Client: My target is a DUF3168 domain-containing protein from Anaerotruncus colihominis, and my binder is an antibody Fv.

Target sequence: MGTINEWTTAIYCVLKEAFGETCTVGDETMQMEPPCLAVLLSQASQKPGPNGRGQRAVVFEVRGRFTSAAQMREAADTLFASLGLLTLPDGTCLRGCGMRCEAAYGLLHFFVRYEGVVSAVREIPVMEDLKRVQTSD

Starting design: VH: QVQLVQSGAEVKKPGASVKVSCKAFGYNKTQHFLHWVRQAPGQGLEWVGWIFLPIMFPRYAQKFQGRVTMTRDTSISTAYMELSRLRSDDTAVYYCARTYYLFDPNDNSWGQGTMVTVSS VL: DIQMTQSPSSVSASVGDRVTIACQASQYISYGRNWYQQRPGKAPQLLIYKANKKASGVPSRFSGSGSGTDFTLTINSLQPEDFATYYCQQWLITYGTFGGGTKLEIK

Backbone model:
Amino acid sequence: MGTINEWTTAIYCVLKEAFGETCTVGDETMQMEPPCLAVLLSQASQKPGPNGRGQRAVVFEVRGRFTSAAQMREAADTLFASLGLLTLPDGTCLRGCGMRCEAAYGLLHFFVRYEGVVSAVREIPVMEDLKRVQTSD
Amino acid sequence: QVQLVQSGAEVKKPGASVKVSCKAFGYNKTQHFLHWVRQAPGQGLEWVGWIFLPIMFPRYAQKFQGRVTMTRDTSISTAYMELSRLRSDDTAVYYCARTYYLFDPNDNSWGQGTMVTVSS
Amino acid sequence: DIQMTQSPSSVSASVGDRVTIACQASQYISYGRNWYQQRPGKAPQLLIYKANKKASGVPSRFSGSGSGTDFTLTINSLQPEDFATYYCQQWLITYGTFGGGTKLEIK
């Protein structure tokens, strides 16, 4: 299970491992020196399901700026090779689907979709557990 | 080179809350993981949690779940750890640290530490 | 949750000696085999990451080795500035755990 933020964090971890010394992975490409990458949420959908679970699909864009066309092409190959499997912080694995890459206006736009089953009910501490923590002083 | 400067020492009573700040100077926009680590007097290091700053996604150690909240104010390059329902065994020096990688940090920066004393 | 066993808890040694510190996790861990040095009154500092890689500025006398649940820090030819406390760290998925520490004292 995971939130969209958990999925986003996992993509950043993959990118940092794949690119960390050759391309800066940051949170905004337009204010960073190339070569650089950032992750954006492109689209998300979720269908309710039985037993407090839902089916989620999320499309991420990895956006990049590079110092040459050759570097951009090499980065695209690395993205295709690296984003096929996403391991979430809880150990859950998601498969990357529908990968495509576009070059427009001097930017690389890489798209990938992940699908998974998620909990529709978020865990919230119950009041008795909070009281117990207070009294354990 | 990133410098992390933490807020000053705090003395609190049991049941209160404390909010420790960690301000970055020369912040590297790629050191996205902010860790909090504490050390009780004469004891070893204990990981409290981390937050992934770009999207404010936190992960807390189990013993702190429900008592700790990690946040930031991007306008002043400052992150916070708030620990509630303080107990005497929360007395410790609290450190912040920033890393580029979560698991295998090859570069990190540590704050100077903030002493939090919880006493009646 | 992972239990980390760091041994020894303390070592008394002389300048020029060789010291080895061991760390053992209770379960298999895929990530983060790190070593930190903490001098008295100072914040910890990274020495070794990925089991055997030295952080920037770390002297050649420090080395790390190991994999899986067991890894070690070795200090060849101790210097006066090496008398400090050393901590190992491992990660279970996204939860970090430190070893109990090894205090290295001058003999």

How does the Fv sit?

Consultant: Every structure and outcome here comes from a prediction model, with no binding measured. Numbering is sequential along each chain.

VH makes most of the contacts. VH Thr30, His32, Phe33, Tyr100 and Tyr101 gather around target Lys16, on a helix. In CDR-H2, VH Phe52, Ile55 and Phe57 cover the helical stretch from target Asn5 to Tyr12, while VH Arg59 pairs with target Glu6. VL Ile93 and Thr94 rest on a loop at target Pro89. This design is our first reference, and any variant that beats the reference takes its place.

Client: The first step is VH Arg59Asn with VH Tyr100Ala. The arginine forms a salt bridge with target Glu6, and the tyrosine lies against target Lys16. Is predicted binding stronger or weaker?

Consultant: Weaker. The variant has no reliable pose, so its contacts are unknown. Alanine may leave the lysine's long hydrocarbon stem uncovered, but the two effects cannot be separated.

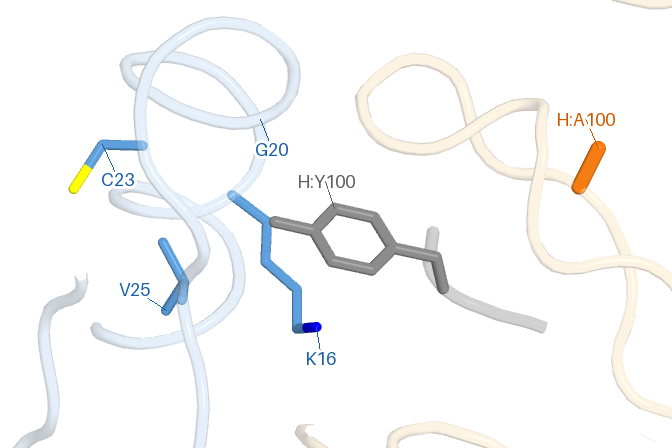
VH Tyr100Ala overlaid on the reference pose, with the old side chain gray, the new one orange, and target Lys16, Gly20, Cys23 and Val25 blue. The close-ups each come from a single predicted structure, whose polar contacts are dashed; the text goes by what most predictions agree on, which may be fewer bonds.

Client: VH Pro54 touches target Asp27, and VH Tyr101 touches target Lys16 and Glu17. Is VH Pro54Lys with VH Tyr101Trp favourable for binding?

Consultant: No, the prediction is unfavourable, and the Fv's position becomes uncertain. Losing proline could loosen CDR-H2, or the larger tryptophan could fit poorly against the helix.

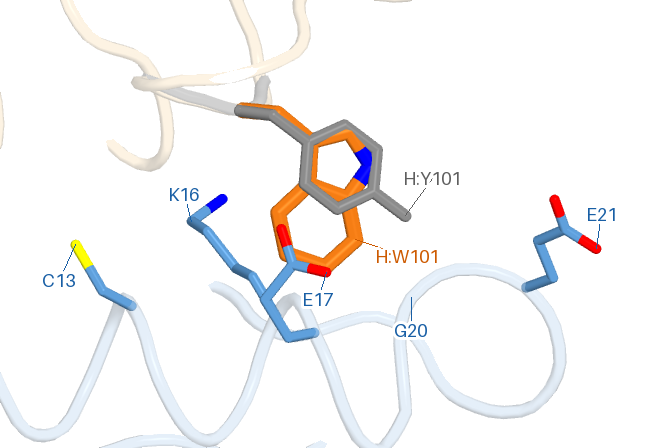
VH Tyr101Trp on the reference pose, near target Cys13, Lys16 and Glu17.

Client: VH Phe52Asp with VH Tyr101Gly replaces the ring on target Thr9 and Tyr12 and the ring on target Lys16 and Glu17. This would impair recognition: true?

Consultant: True, recognition is predicted to suffer, and no dependable pose emerges. Neither a small charged side chain nor glycine offers a ring's broad surface, so lost packing at either site is plausible.

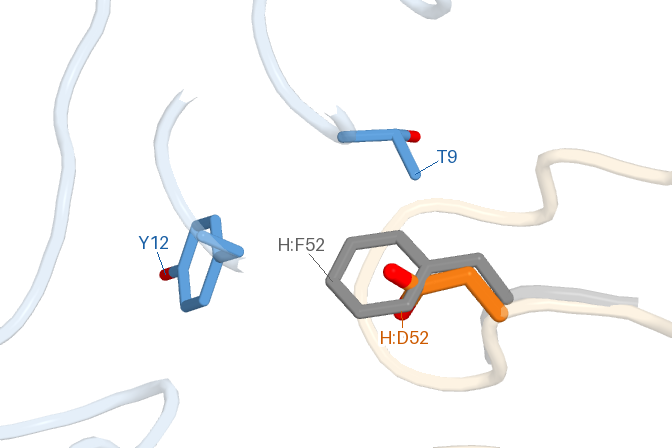
VH Phe52Asp on the reference pose, beside target Thr9 and Tyr12.

Client: Next come VH Phe52Tyr, at that same ring, and VL Ile93Val, where isoleucine meets target Pro89 and Asp90. Does binding go down?

Consultant: Yes, predicted binding goes down, though both replacements are conservative. Without a trustworthy pose, I can only suggest that the added hydroxyl is hard to accommodate or that valine falls short of the loop.

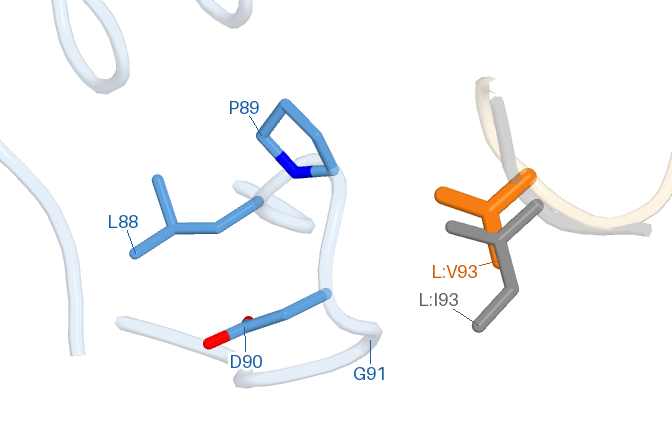
VL Ile93Val on the reference pose, by target Leu88, Pro89, Asp90 and Gly91.

Client: VH Thr30 touches target Thr24 and makes a backbone hydrogen bond to target Lys16. Combine VH Thr30Val with VH Tyr101Lys and VL Ile93Leu, at the helix and loop contacts just described. Stronger or weaker?

Consultant: Weaker in the model, with no clear placement. A hydroxyl, an aromatic ring and a branching pattern change together, so no single replacement can take the blame.

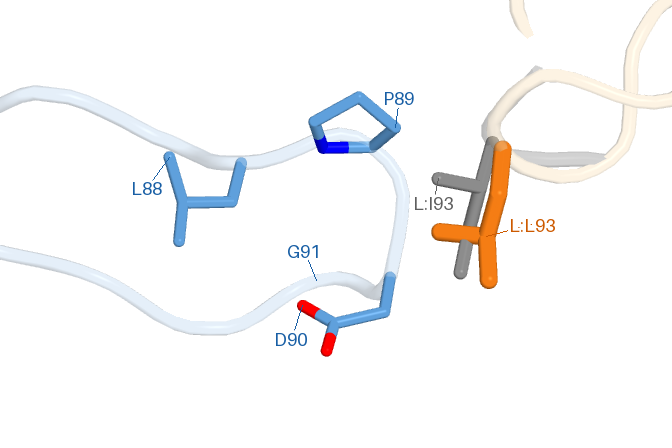
VL Ile93Leu on the reference pose, near target Pro89 and Asp90.

Client: VH Phe52Arg, Arg59Asn and Tyr100Gly alter the contacts with target Thr9 and Tyr12, Glu6, and Lys16, respectively. Is that a favourable combination?

Consultant: No, it is computed to be unfavourable, and the new contacts are unresolved. Removing two rings probably costs packing, and glycine may also make CDR-H3 more flexible.

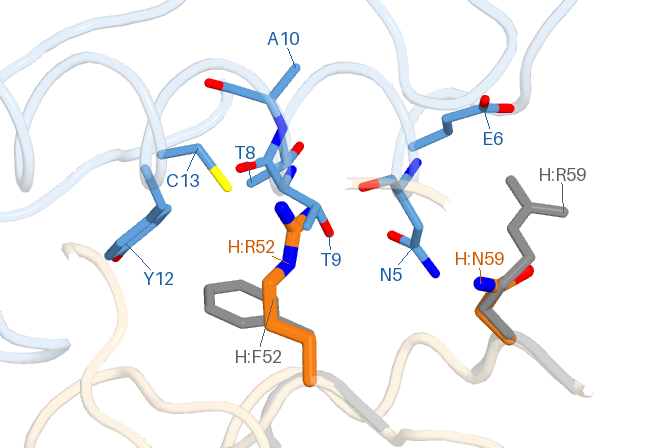
VH Phe52Arg and Arg59Asn on the reference pose, facing target Glu6, Thr9 and Tyr12.

Client: VH Arg59Thr replaces the partner of target Glu6, and VH Tyr101Arg replaces the ring on target Lys16 and Glu17. Is it true that recognition would be impaired?

Consultant: Not true; predicted recognition improves, and both replacements enter the reference. VH Thr59 has no lasting target contact, so the Glu6 salt bridge appears dispensable. VH Arg101 still lies against target Lys16 and Glu17 and adds a salt bridge to the latter. Its long stem and charged tip may suit that site, though either replacement could drive the gain.

Elsewhere, VH His32 gains a hydrogen bond to target Asp27, and VH Phe33 and Leu102 reach target Cys13. VH Lys29 loses its hydrogen bond to target Gln31, and VL Ile93 leaves target Asp90.

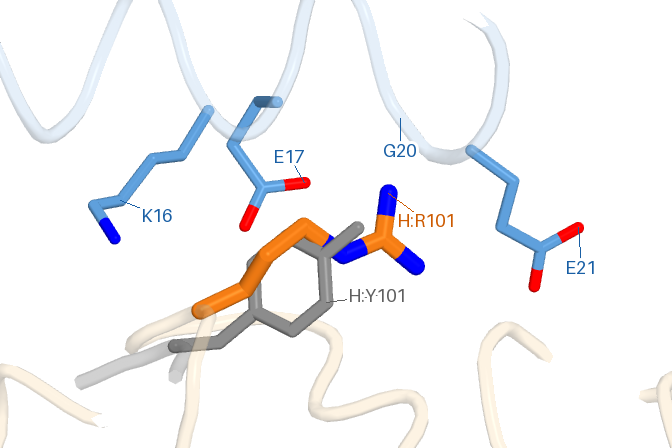
VH Tyr101Arg with target Lys16, Glu17, Gly20 and Glu21.

Client: VH His32 now hydrogen-bonds to target Lys16 and Asp27 and sits against Lys16 and Gly26. After VH His32Arg, does binding fall?

Consultant: Yes, predicted binding falls sharply, leaving no credible pose. This replacement comes alone, so the effect is its own. Compact histidine probably fits where a longer, positive arginine would crowd or repel target Lys16.

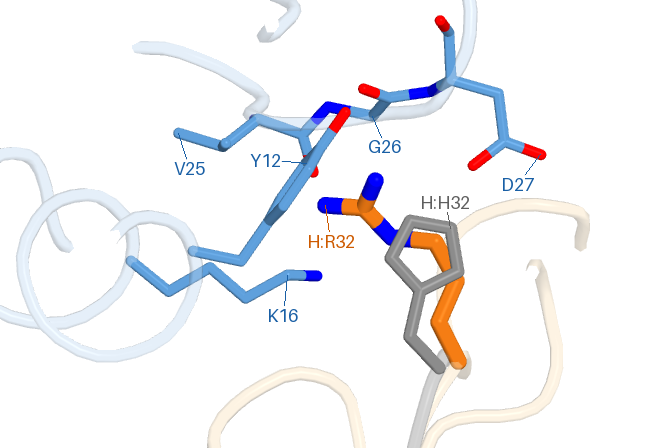
VH His32Arg on the reference pose, among target Tyr12, Lys16, Gly26 and Asp27.

Client: Take VH Pro54Lys with VH Tyr100Lys. In this reference the proline only grazes target Asp27. The tyrosine lies along target Lys16, makes a backbone hydrogen bond to it, and bonds to the backbone of target Val25. Stronger or weaker?

Consultant: Far weaker, by prediction. No pose is convincing, but trading that ring for a positive charge beside target Lys16 is a plausible cost. Losing proline's rigidity may contribute too.

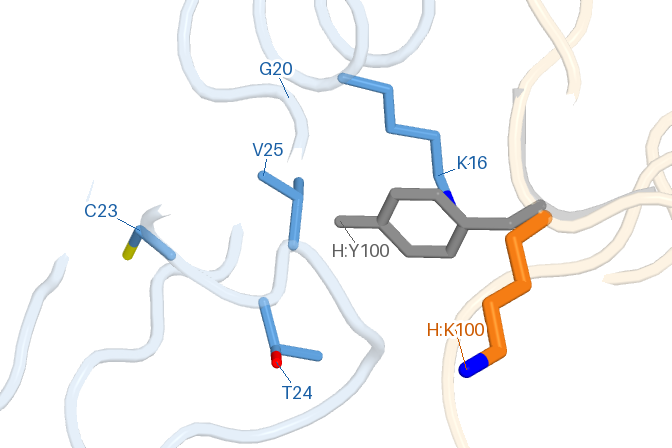
VH Tyr100Lys on the reference pose, near target Lys16, Cys23 and Val25.

Client: Now VH Tyr100Lys comes with VH Phe57Arg and Asn106Ser. The phenylalanine covers target Asn5, Glu6, Thr9 and Pro89, and the asparagine brushes target Glu21. Is this favourable?

Consultant: No, it is modelled as strongly unfavourable, with no settled placement. Besides disturbing the site around target Lys16, it removes a ring spanning helix and loop, which arginine may replace poorly. Each replacement's share is unknown.

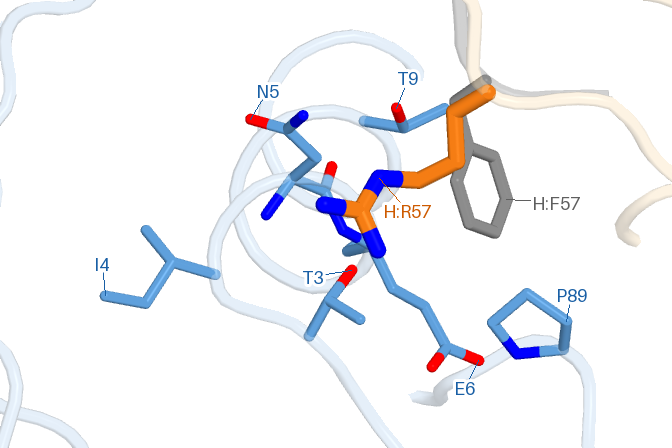
VH Phe57Arg on the reference pose, with target Asn5, Glu6, Thr9 and Pro89.

Client: VL Ile29 has no consistent contact with the target. VL Ile29His would impair recognition: true or false?

Consultant: True, predicted recognition is severely impaired, and the model cannot place the Fv reliably. The contacts do not explain this.

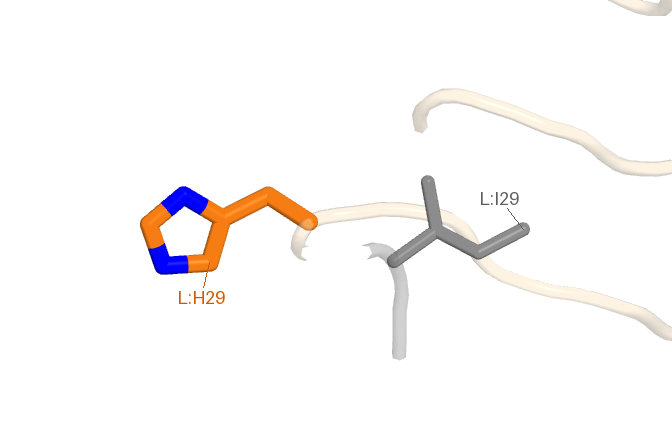
VL Ile29His on the reference pose, with no target residue close enough to draw.

Client: VH Ile55 rests on target Asn5 and Thr8. Does binding go down with VH Ile55Leu?

Consultant: No, predicted binding goes up instead, and leucine joins the reference. It touches the same two residues, so the contacts offer no clear explanation; perhaps its branching fits the helix better. VH Arg101 also loses its salt bridge to target Glu17, suggesting that this pairing is not essential.

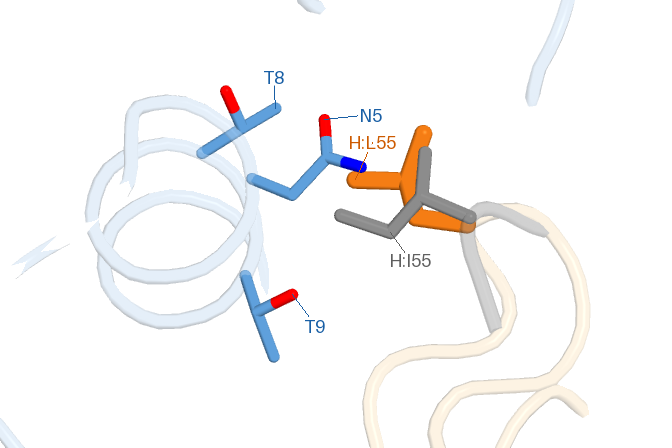
VH Ile55Leu beside target Asn5, Thr8 and Thr9.

Client: Consider VH His32Pro, VH Phe52Leu and VL Tyr49Arg. The histidine contacts target Lys16, Gly26 and Asp27, the phenylalanine meets target Thr9 and Tyr12, and the framework tyrosine skims target Glu21. Stronger or weaker?

Consultant: Predicted binding is far weaker, and the pose is uncertain. Proline cannot supply histidine's side-chain hydrogen bonds, and leucine lacks a flat aromatic face. Either loss could matter.

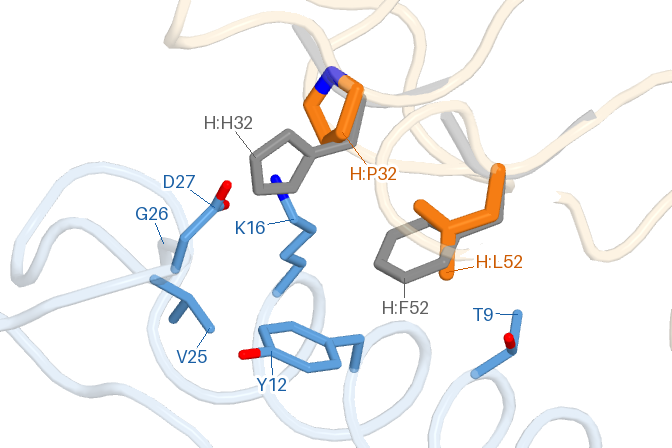
VH His32Pro and Phe52Leu on the reference pose, with target Thr9, Tyr12, Lys16 and Asp27.

Client: VH Phe52Thr with VL Tyr49Lys again changes the ring on target Thr9 and Tyr12 and the faint contact with target Glu21. Would you call that favourable?

Consultant: No, the prediction is very unfavourable, without a pose to trust. I suspect threonine is too small to stand in for the ring, although the VL replacement may play a part.

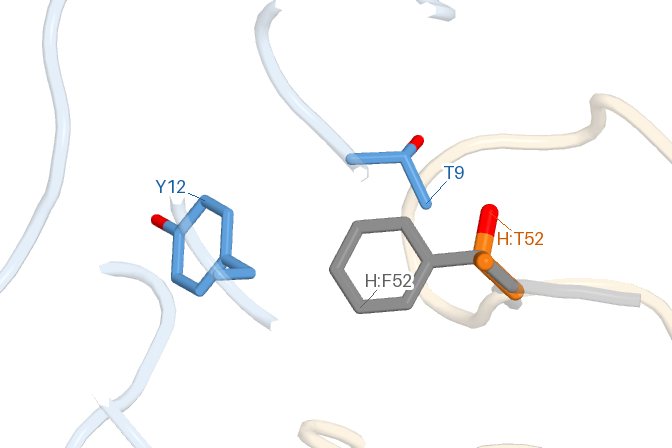
VH Phe52Thr on the reference pose, facing target Thr9 and Tyr12.

Client: This step combines VH Leu55Thr, VL Ile29His and VL Tyr49Arg. The leucine touches target Asn5 and Thr8, the isoleucine has no regular target partner, and the tyrosine just reaches target Glu21. Recognition would suffer: true?

Consultant: Not true; it is predicted to improve, and all three enter the reference. VH Thr55 keeps both contacts and adds a hydrogen bond to target Thr9. Neither new VL residue holds a target contact, and VH Leu102 leaves target Cys13.

A small hydroxyl-bearing side chain plausibly suits this polar patch, but no variant isolates it. VL Ile29His does badly alone in an earlier reference, so its effect seems to depend on context.

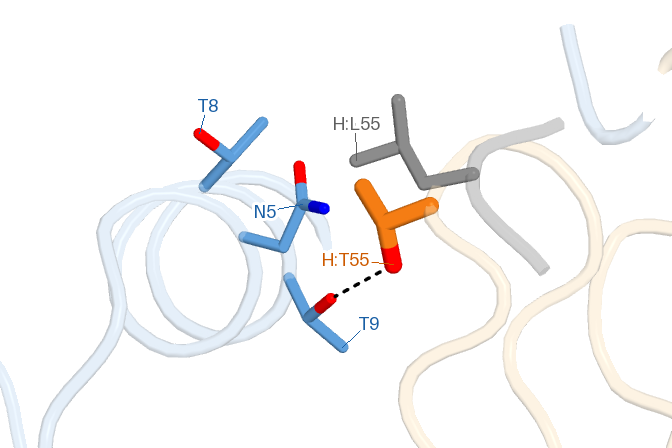
VH Leu55Thr with target Asn5, Thr8 and Thr9.

Client: Which design is best overall?

Consultant: The one carrying VH Ile55Thr, Arg59Thr and Tyr101Arg, with VL Ile29His and Tyr49Arg. It ranks far above the start, and its predicted interface is moderately confident.

Its sequence: VH: QVQLVQSGAEVKKPGASVKVSCKAFGYNKTQHFLHWVRQAPGQGLEWVGWIFLPTMFPTYAQKFQGRVTMTRDTSISTAYMELSRLRSDDTAVYYCARTYRLFDPNDNSWGQGTMVTVSS VL: DIQMTQSPSSVSASVGDRVTIACQASQYHSYGRNWYQQRPGKAPQLLIRKANKKASGVPSRFSGSGSGTDFTLTINSLQPEDFATYYCQQWLITYGTFGGGTKLEIK

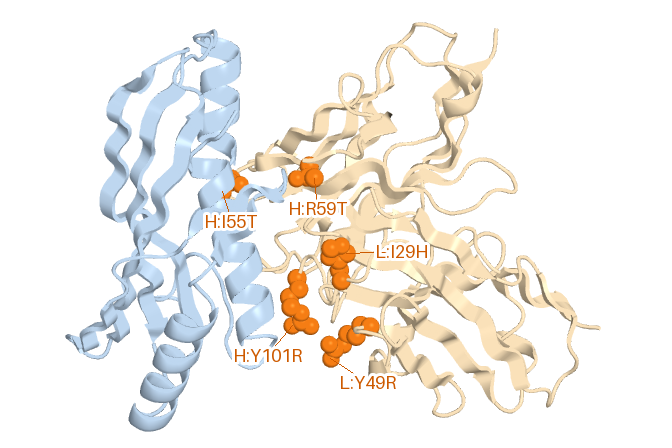
The whole final complex, with the target pale blue, the binder pale orange, and side chains that differ from the start as orange spheres.

Client: What does this target want from a binder?

Consultant: The predictions favour rings around target Lys16: VH His32, Phe33 and Tyr100, with the histidine and tyrosine also supplying hydrogen bonds. Along the helix, they favour VH Phe52 against target Thr9 and Tyr12, and VH Phe57 spanning target Glu6, Thr9 and Pro89. VL Ile93 and Thr94 add packing at target Thr87 and Pro89.

At VH position 55, leucine beats isoleucine, and the best design has a hydrogen-bonding threonine. At VH position 101, arginine lies along target Lys16, Glu17 and Gly20, whereas tryptophan, glycine and lysine appear only in losing combinations. The best design needs no salt bridge to target Glu6 or Glu17.

The predictions argue most directly against arginine at VH position 32. They also discourage replacing VH Phe52 or making VH Tyr100 small or positive, with thinner evidence against changing VH Pro54, VH Phe57 or VL Ile93, although all those warnings rest on combined replacements.